Engineer: The target is ATP-dependent DNA helicase RecG from Tessaracoccus.

Target sequence: MNQSLGGRLKRWFLPDPQTVRDPFQGMDATPIASAAPRTRVTIAGRAHGLRTNPDTGWFEAELTDATGTVRIIWMGRGHLECLHEGALMSASGRLAPEGGELVLFNPEFSVLPD

Starting minibinder: QEEVEIDFSSLSEDEKLSDKQWKKLRRILKKAYPSMDDEDIKDFIKYLRSNNKSRYKISIDKNGKLYMEKLPQ

The two are predicted to dock like this:
Amino acid sequence: MNQSLGGRLKRWFLPDPQTVRDPFQGMDATPIASAAPRTRVTIAGRAHGLRTNPDTGWFEAELTDATGTVRIIWMGRGHLECLHEGALMSASGRLAPEGGELVLFNPEFSVLPD
Amino acid sequence: QEEVEIDFSSLSEDEKLSDKQWKKLRRILKKAYPSMDDEDIKDFIKYLRSNNKSRYKISIDKNGKLYMEKLPQ
């Protein structure tokens, strides 16, 4: 076998290490920057800003991927024991454009192993 | 000040809210979250129906603050 081709060819067949280490590999998730309001999406990322809104008593979180942030509002729930700051999660629902940001109301969600 | 009571414990999965309950719920939710459309409200109803077959009072005050209270049977 002749291996005298330049180093560019041997790099072309290597897998992208970032793709292999994506914990959401194989998940049909939409990047937040590509998500359109009024569409049904699955978003995956890390949850931050966990709080109970003092005006409603309802639990909120910010779900962040590499491209943006979506706010989640669980109407009728004061807290979620399964969710912690920085948790890896997915959420599915219909995006709403609320006050210049994207919101998911009462999504179906899963906390993923990290 | 506006409110609606919905008893999901008595509704089958195929039953719909009465027109009166629907109109009240829609008005209340849109005051609190103007971006919610009818499809979002239907998803909210589906969420409540599948998570807990309970009786709820959903209300909004004059400042647009939304309340949801689980009622005893």
């Amino acid at each position: 076998m002749n291996q005298s081709l330049g180093g560019r060819l041997k790099r072309w067949f290597l897998p992208d290490p970032q793709t292999v280490r994506d914990p959401f590999q194989g998940m049909d998730a939409t990047p937040i920057a590509s998500a359109a309001p009024r569409t049904r999406v699955t978003i995956a990322g890390r949850a931050h800003g966990l709080r109970t809104n003092p005006d409603t008593g309802w639990f909120e979180a910010e779900l962040t991927d590499a491209t943006g942030t979506v706010r989640i509002i669980w109407m009728g729930r004061g807290h979620l024991e399964c969710l912690h700051e920085g948790a890896l999660m997915s959420a599915s629902g219909r995006l709403a454009p609320e006050g210049g940001e994207l919101v998911l109301f009462n999504p179906e969600f899963s906390v993923l192993p990290d | 000040q506006e409110e609606v009571e919905i008893d999901f414990s008595s509704l089958s999965e195929d039953e719909k809210l009465s027109d009166k309950q629907w109109k009240k719920l829609r008005r209340i939710l849109k005051k609190a979250y103007p971006s919610m459309d009818d499809e979002d409200i239907k998803d909210f109803i589906k969420y409540l129906r599948s998570n807990n077959k309970s009786r709820y009072k959903i209300s909004i005050d004059k400042n647009g603050k939304l309340y949801m209270e689980k009622l005893p049977q």

Analyst: All structures and mutation effects here are inferred from computed predictions, not measured.

Engineer: What's the verdict on E39K/K65D in the binder?

Analyst: Unfavourable, with much weaker predicted binding. Glu39 in helix 2 forms a salt bridge with target Arg94, and Lys65 in strand 3 lies against target Asp55. The mutant has no reliable placement, plausibly because both reversals bring like charges together.

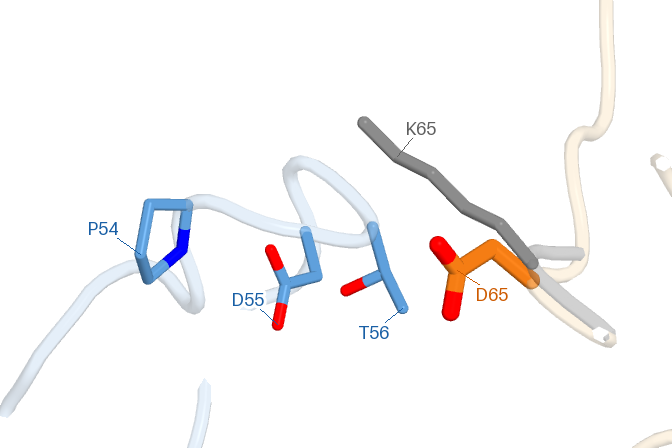
K65D overlaid on the earlier pose, with the old side chain gray, the new orange, and target Pro54, Asp55 and Thr56 blue. Here and below, any dashes link polar atoms that lie close in one sampled model; a bond that most other predictions lack is treated as absent in the text.

Engineer: Does Y33M/S35R raise, lower or preserve binding?

Analyst: It lowers predicted binding sharply. In the binder's loop, Tyr33 nestles among target Trp58, Ile73, Met75, Glu98 and Phe105, while Ser35 hydrogen-bonds to target Arg38 and Glu98. The new contacts are uncertain, but losing the ring and crowding the serine's site could both hurt.

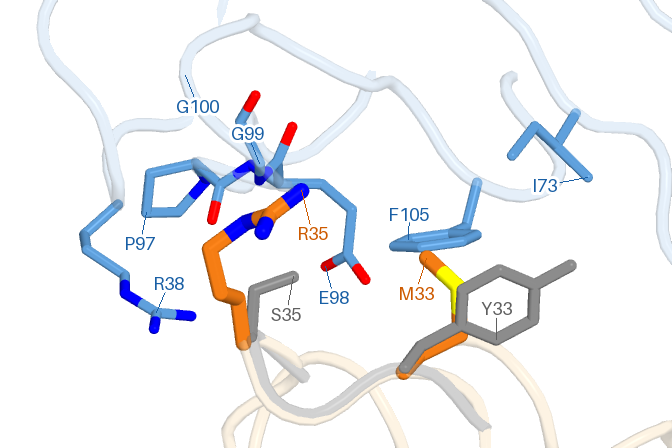
Y33M/S35R on the earlier pose, near target Ile73, Glu98 and Phe105.

Engineer: Would L29K/K65R be a stronger or weaker candidate?

Analyst: Much weaker, the prediction suggests, with no dependable pose. Leu29 in helix 1 only grazes target Met75, and arginine retains the positive charge that faced target Asp55, so the contacts explain little.

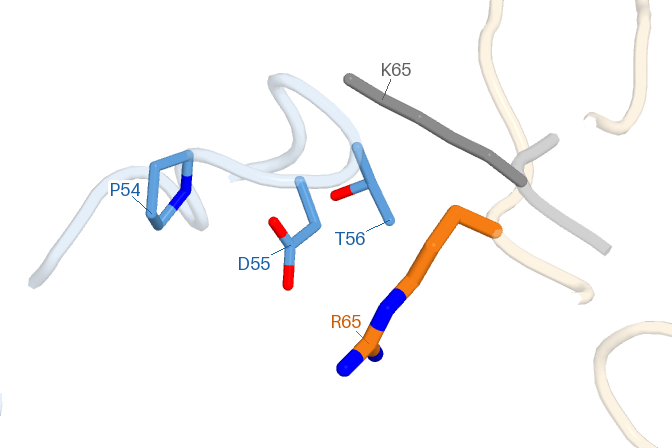
K65R beside target Pro54, Asp55 and Thr56.

Engineer: What's the verdict on Y33W/S35D?

Analyst: Unfavourable: predicted binding weakens, and the placement is uncertain. Tryptophan may be too bulky for the binder's Tyr33 site, and aspartate may repel target Glu98, which the serine hydrogen-bonds to.

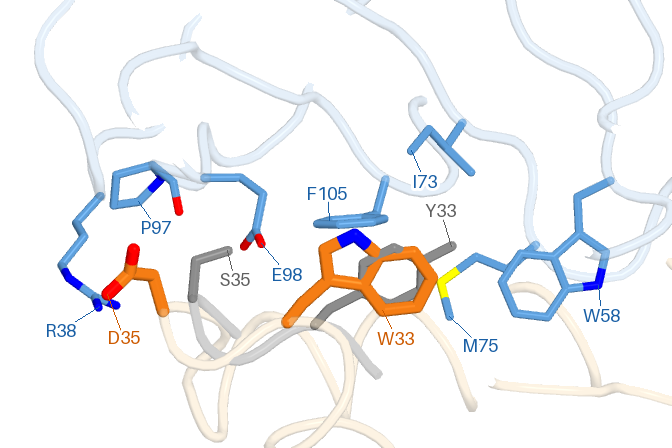
Y33W/S35D near target Trp58, Glu98 and Phe105.

Engineer: What does M36R/L66W do to binding?

Analyst: It lowers predicted binding greatly. The binder's loop Met36 rests on target Phe105, and its strand 3 Leu66 on target Trp58. No clear pose emerges; charge at one hydrophobic contact and bulk at the other may be responsible.

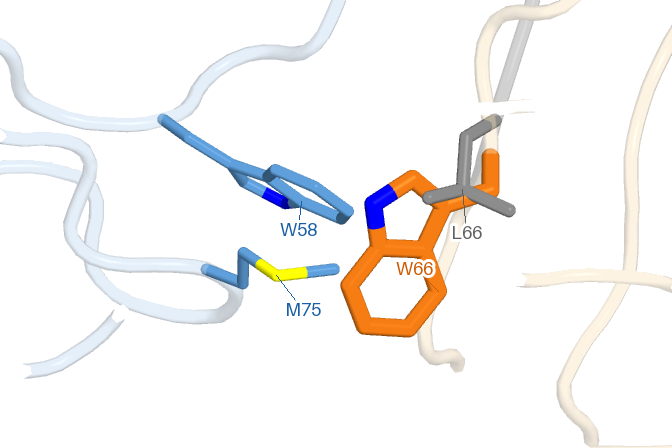
L66W on the earlier pose, near target Trp58 and Met75.

Engineer: Is Y33F/L66F stronger or weaker?

Analyst: Far weaker in the prediction, with no trustworthy placement. Binder position 33 keeps its ring but loses its hydroxyl, while a rigid ring replaces the leucine against target Trp58. Either could matter.

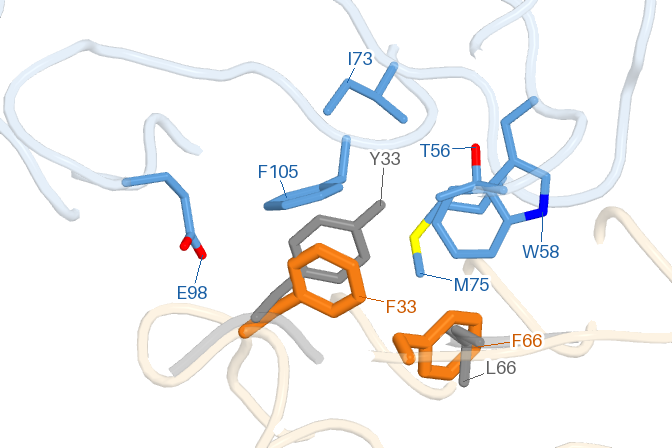
Y33F/L66F near target Trp58, Glu98 and Phe105.

Engineer: What's the verdict on Y47A/S50E?

Analyst: Favourable: predicted binding improves greatly, making this the best design so far. In helix 2, Tyr47 lies against target Asn106, whereas Ala47 meets target Gly76. The binder shifts, and its Ser35 trades a backbone hydrogen bond with target Arg38 for one with Arg94. Removing the ring may allow better seating. Binder position 50 makes no consistent contact either way, but its contribution can't be separated. Both mutations carry forward.

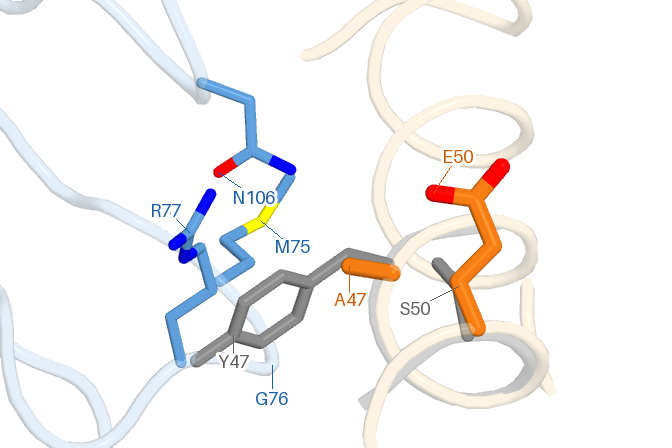
Y47A/S50E near target Gly76 and Asn106, with the old binder on the new pose.

Engineer: Does F44Y/L66G raise, lower or preserve binding?

Analyst: It lowers predicted binding sharply, leaving the pose unresolved. The binder's Phe44, in helix 2, covers target Trp58, Met75 and Gly76, and its Leu66 meets target Thr56 and Trp58. A hydroxyl may suit that greasy patch poorly, and glycine removes packing and could loosen the strand.

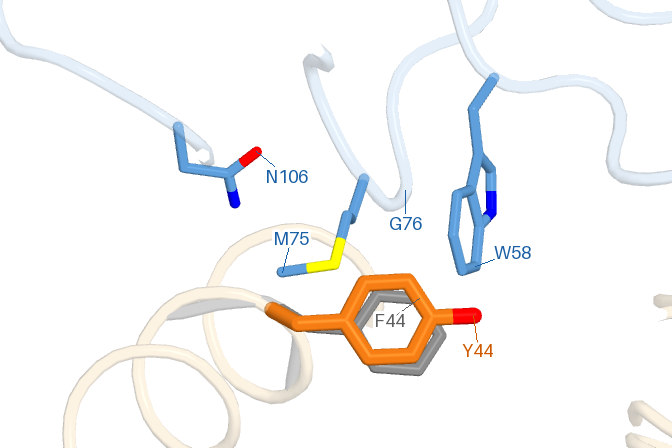
F44Y on the earlier pose, near target Trp58, Met75 and Gly76.

Engineer: Would D40Y/L48M be stronger or weaker?

Analyst: Neither; it's predicted to be about equivalent, and isn't kept. In helix 2, Tyr40 replaces a salt bridge to target Arg94 with packing and a hydrogen bond to that residue's backbone. Binder Met48 meets target Gly76 more fully than leucine does. Binder Ser35 loses hydrogen bonds, however, so gains and losses may cancel.

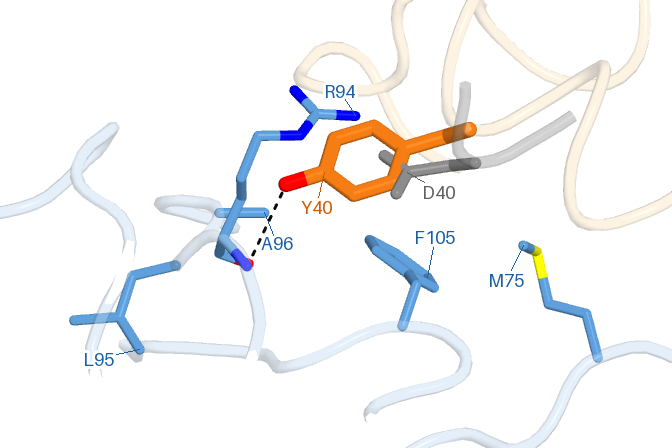
D40Y beside target Arg94, Ala96 and Phe105.

Engineer: What's the verdict on S35N/F44H?

Analyst: Unfavourable, with weaker predicted binding. Binder Asn35 bonds to target Arg38 but gives up serine's contacts with Arg94 and Ala96. Binder His44 hydrogen-bonds to target Asn106 but leaves Trp58 and Gly76. The new polar contacts apparently don't repay those losses.

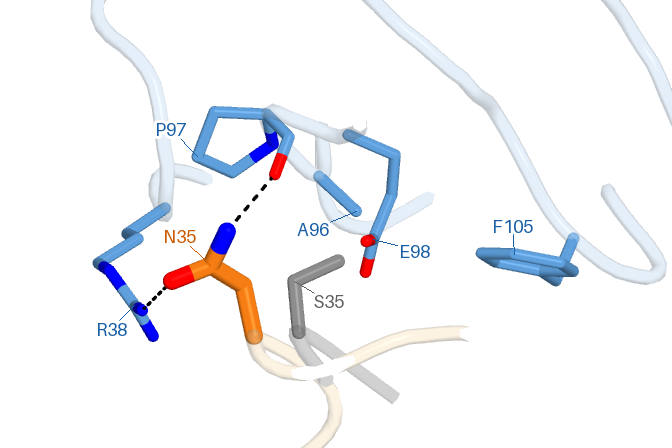
S35N beside target Arg38, Pro97 and Glu98.

Engineer: How does Y33F/F44Y affect binding?

Analyst: It lowers predicted binding greatly. Both binder rings keep their target partners, so the contacts don't explain the drop. Where the hydroxyl sits may matter: tyrosine could suit the site by target Glu98 better than the one by Met75.

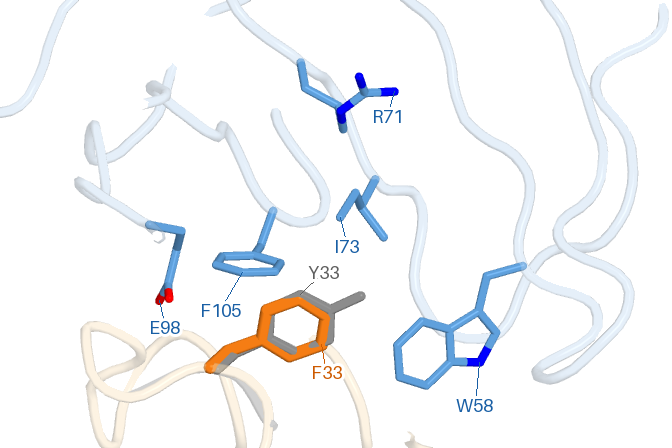
Y33F among target Trp58, Ile73, Glu98 and Phe105.

Engineer: Would A47I/L66T be stronger or weaker?

Analyst: Much weaker, by prediction. Binder Ile47 meets target Asn106 instead of Gly76, and binder Ser35 returns to target Arg38, resembling the starting arrangement. The smaller, more polar Thr66 loses leucine's packing against target Trp58. Both may unseat the binder.

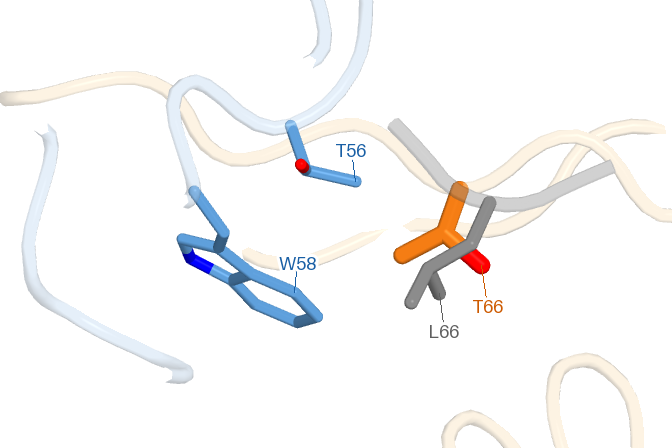
L66T beside target Thr56 and Trp58.

Engineer: What's the verdict on A32V/Y33D?

Analyst: Very unfavourable for predicted binding, with no credible pose. Ala32 in helix 1 only brushes target Glu98. Aspartate at binder position 33 seems the likelier problem, removing a ring from target Ile73 and Phe105 and putting negative charge near Glu98.

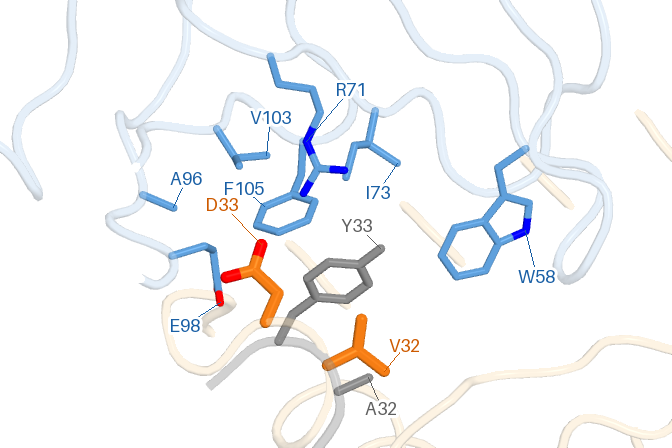
A32V/Y33D on the earlier pose, near target Ile73, Glu98 and Phe105.

Engineer: Does Y33A/F44A raise, lower or preserve binding?

Analyst: It lowers predicted binding steeply. Binder Ala33 scarcely reaches target Phe105, and Ala44 retains only target Met75. Methyl groups probably can't cover the hydrophobic surface that the rings do.

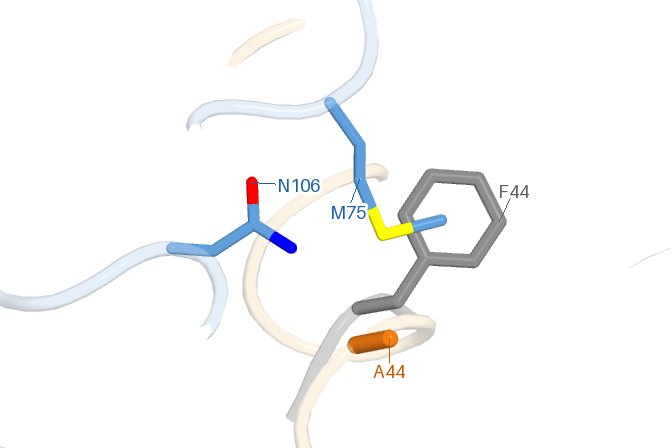
F44A near target Met75 and Asn106, with the old binder on the new pose.

Engineer: Is M36F/D37A a stronger or weaker candidate?

Analyst: Far weaker, as modelled. In the binder's loop, Phe36 keeps target Phe105 but trades Met75 for Ala96, and Ala37 loses the salt bridge to target Arg94. Binder Tyr33 also leaves target Ile73, suggesting a poorer fit across the loop.

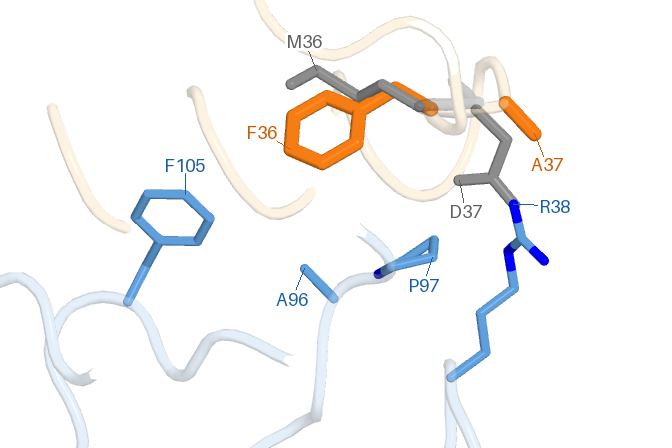
M36F/D37A near target Arg38, Ala96 and Phe105, with the old binder on the new pose.

Engineer: What's the verdict on D43E/A47K?

Analyst: Neutral. Predicted binding is essentially unchanged, and neither mutation is kept. Glu43 in helix 2 touches target Asn106 as aspartate does, while binder Lys47 skims target Met75 and Asn106. A flexible lysine can perhaps bend away where tyrosine or isoleucine can't.

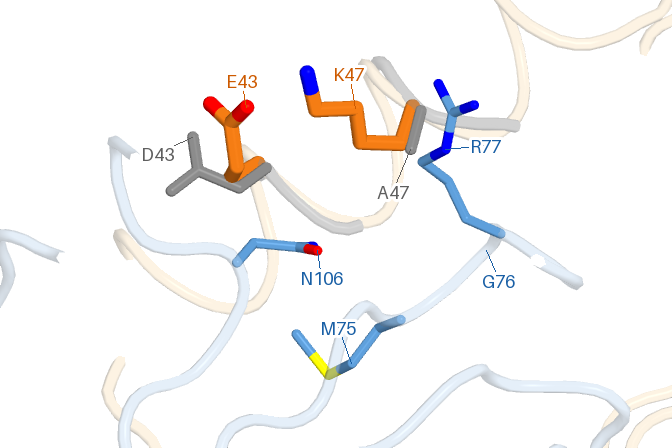
D43E/A47K near target Met75, Gly76 and Asn106.

Engineer: Does D37M/M68Q raise, lower or preserve binding?

Analyst: It raises predicted binding, so both mutations join the best design so far. Binder Met37 still lies against target Arg94, without the salt bridge. In strand 3, Gln68 keeps the backbone hydrogen bond to target Asp55 and the packing against Thr56 and Trp58, and adds a hydrogen bond to Trp58. That bond may help, though neither mutation is tested alone.

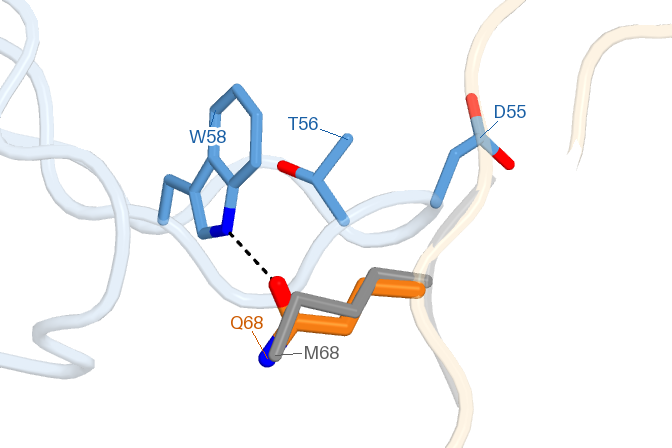
M68Q beside target Asp55, Thr56 and Trp58.

Engineer: Would L29A/K65A be stronger or weaker?

Analyst: Much weaker, the prediction indicates. Binder Ala65 loses lysine's salt bridge to target Asp55, and binder Gln68 loses its backbone bond to the same residue, suggesting a loosened strand. Binder Ala29 gives up only a glancing contact with target Trp58, though the leucine might also support the fold.

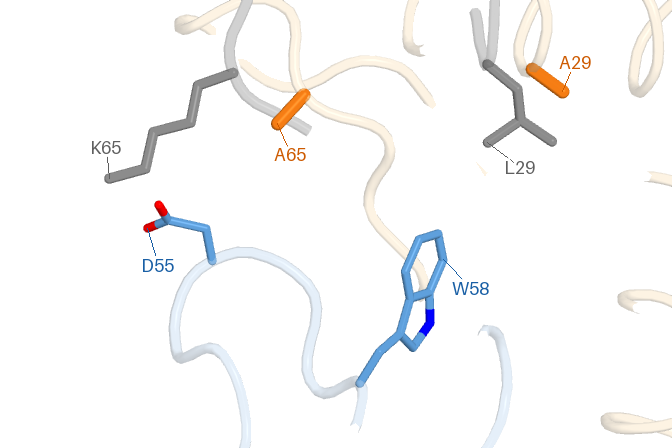
L29A/K65A near target Asp55 and Trp58.

Engineer: What's the verdict on D43N/E69K?

Analyst: Neutral, with about the same predicted binding, so neither is kept. Binder position 43 grazes target Asn106 with or without its charge. In strand 3, Lys69 just reaches target Pro54 and Asp55, where glutamate has no lasting contact. Both positions seem peripheral.

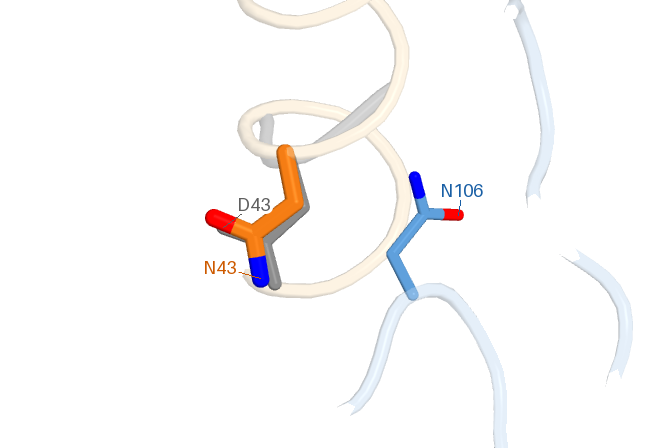
D43N beside target Asn106.

Engineer: Which design is best overall?

Analyst: The one carrying D37M/Y47A/S50E/M68Q. Its interface is confidently modelled, and it's predicted to bind far better than the start.

Final sequence: QEEVEIDFSSLSEDEKLSDKQWKKLRRILKKAYPSMMDEDIKDFIKALRENNKSRYKISIDKNGKLYQEKLPQ

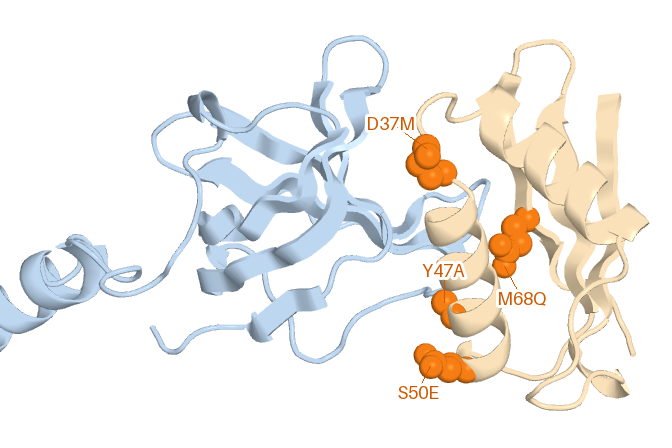
The final complex, with the target pale blue, the binder pale orange and side chains changed from the start as orange spheres.

Engineer: What does this target want from a binder?

Analyst: The predictions favour hydrophobic cover over target Trp58, Ile73, Met75 and Phe105, supplied by the binder's aromatic Tyr33 and Phe44 and its aliphatic Met36 and Leu66. Polar anchors surround that patch. On one side, the binder's small Ser35 bonds to target Arg94, Pro97 and Glu98, and its Asp40 pairs with Arg94. On the other, its Lys65 pairs with target Asp55, and its Gln68 bonds to target Asp55 and Trp58.

Alanine suits binder position 47, although lysine appears tolerated, and position 37 does well with a side chain that reaches target Arg94. Binder positions 40, 43, 48 and 69 allow some variation.

Because the mutations come in pairs, individual blame remains uncertain. Still, the predictions favour keeping the exact rings at binder positions 33 and 44 and the leucines at 29 and 66. They also favour avoiding larger residues at 35, rigid or branched bulk at 47, and like charges facing target Asp55, Arg94 or Glu98.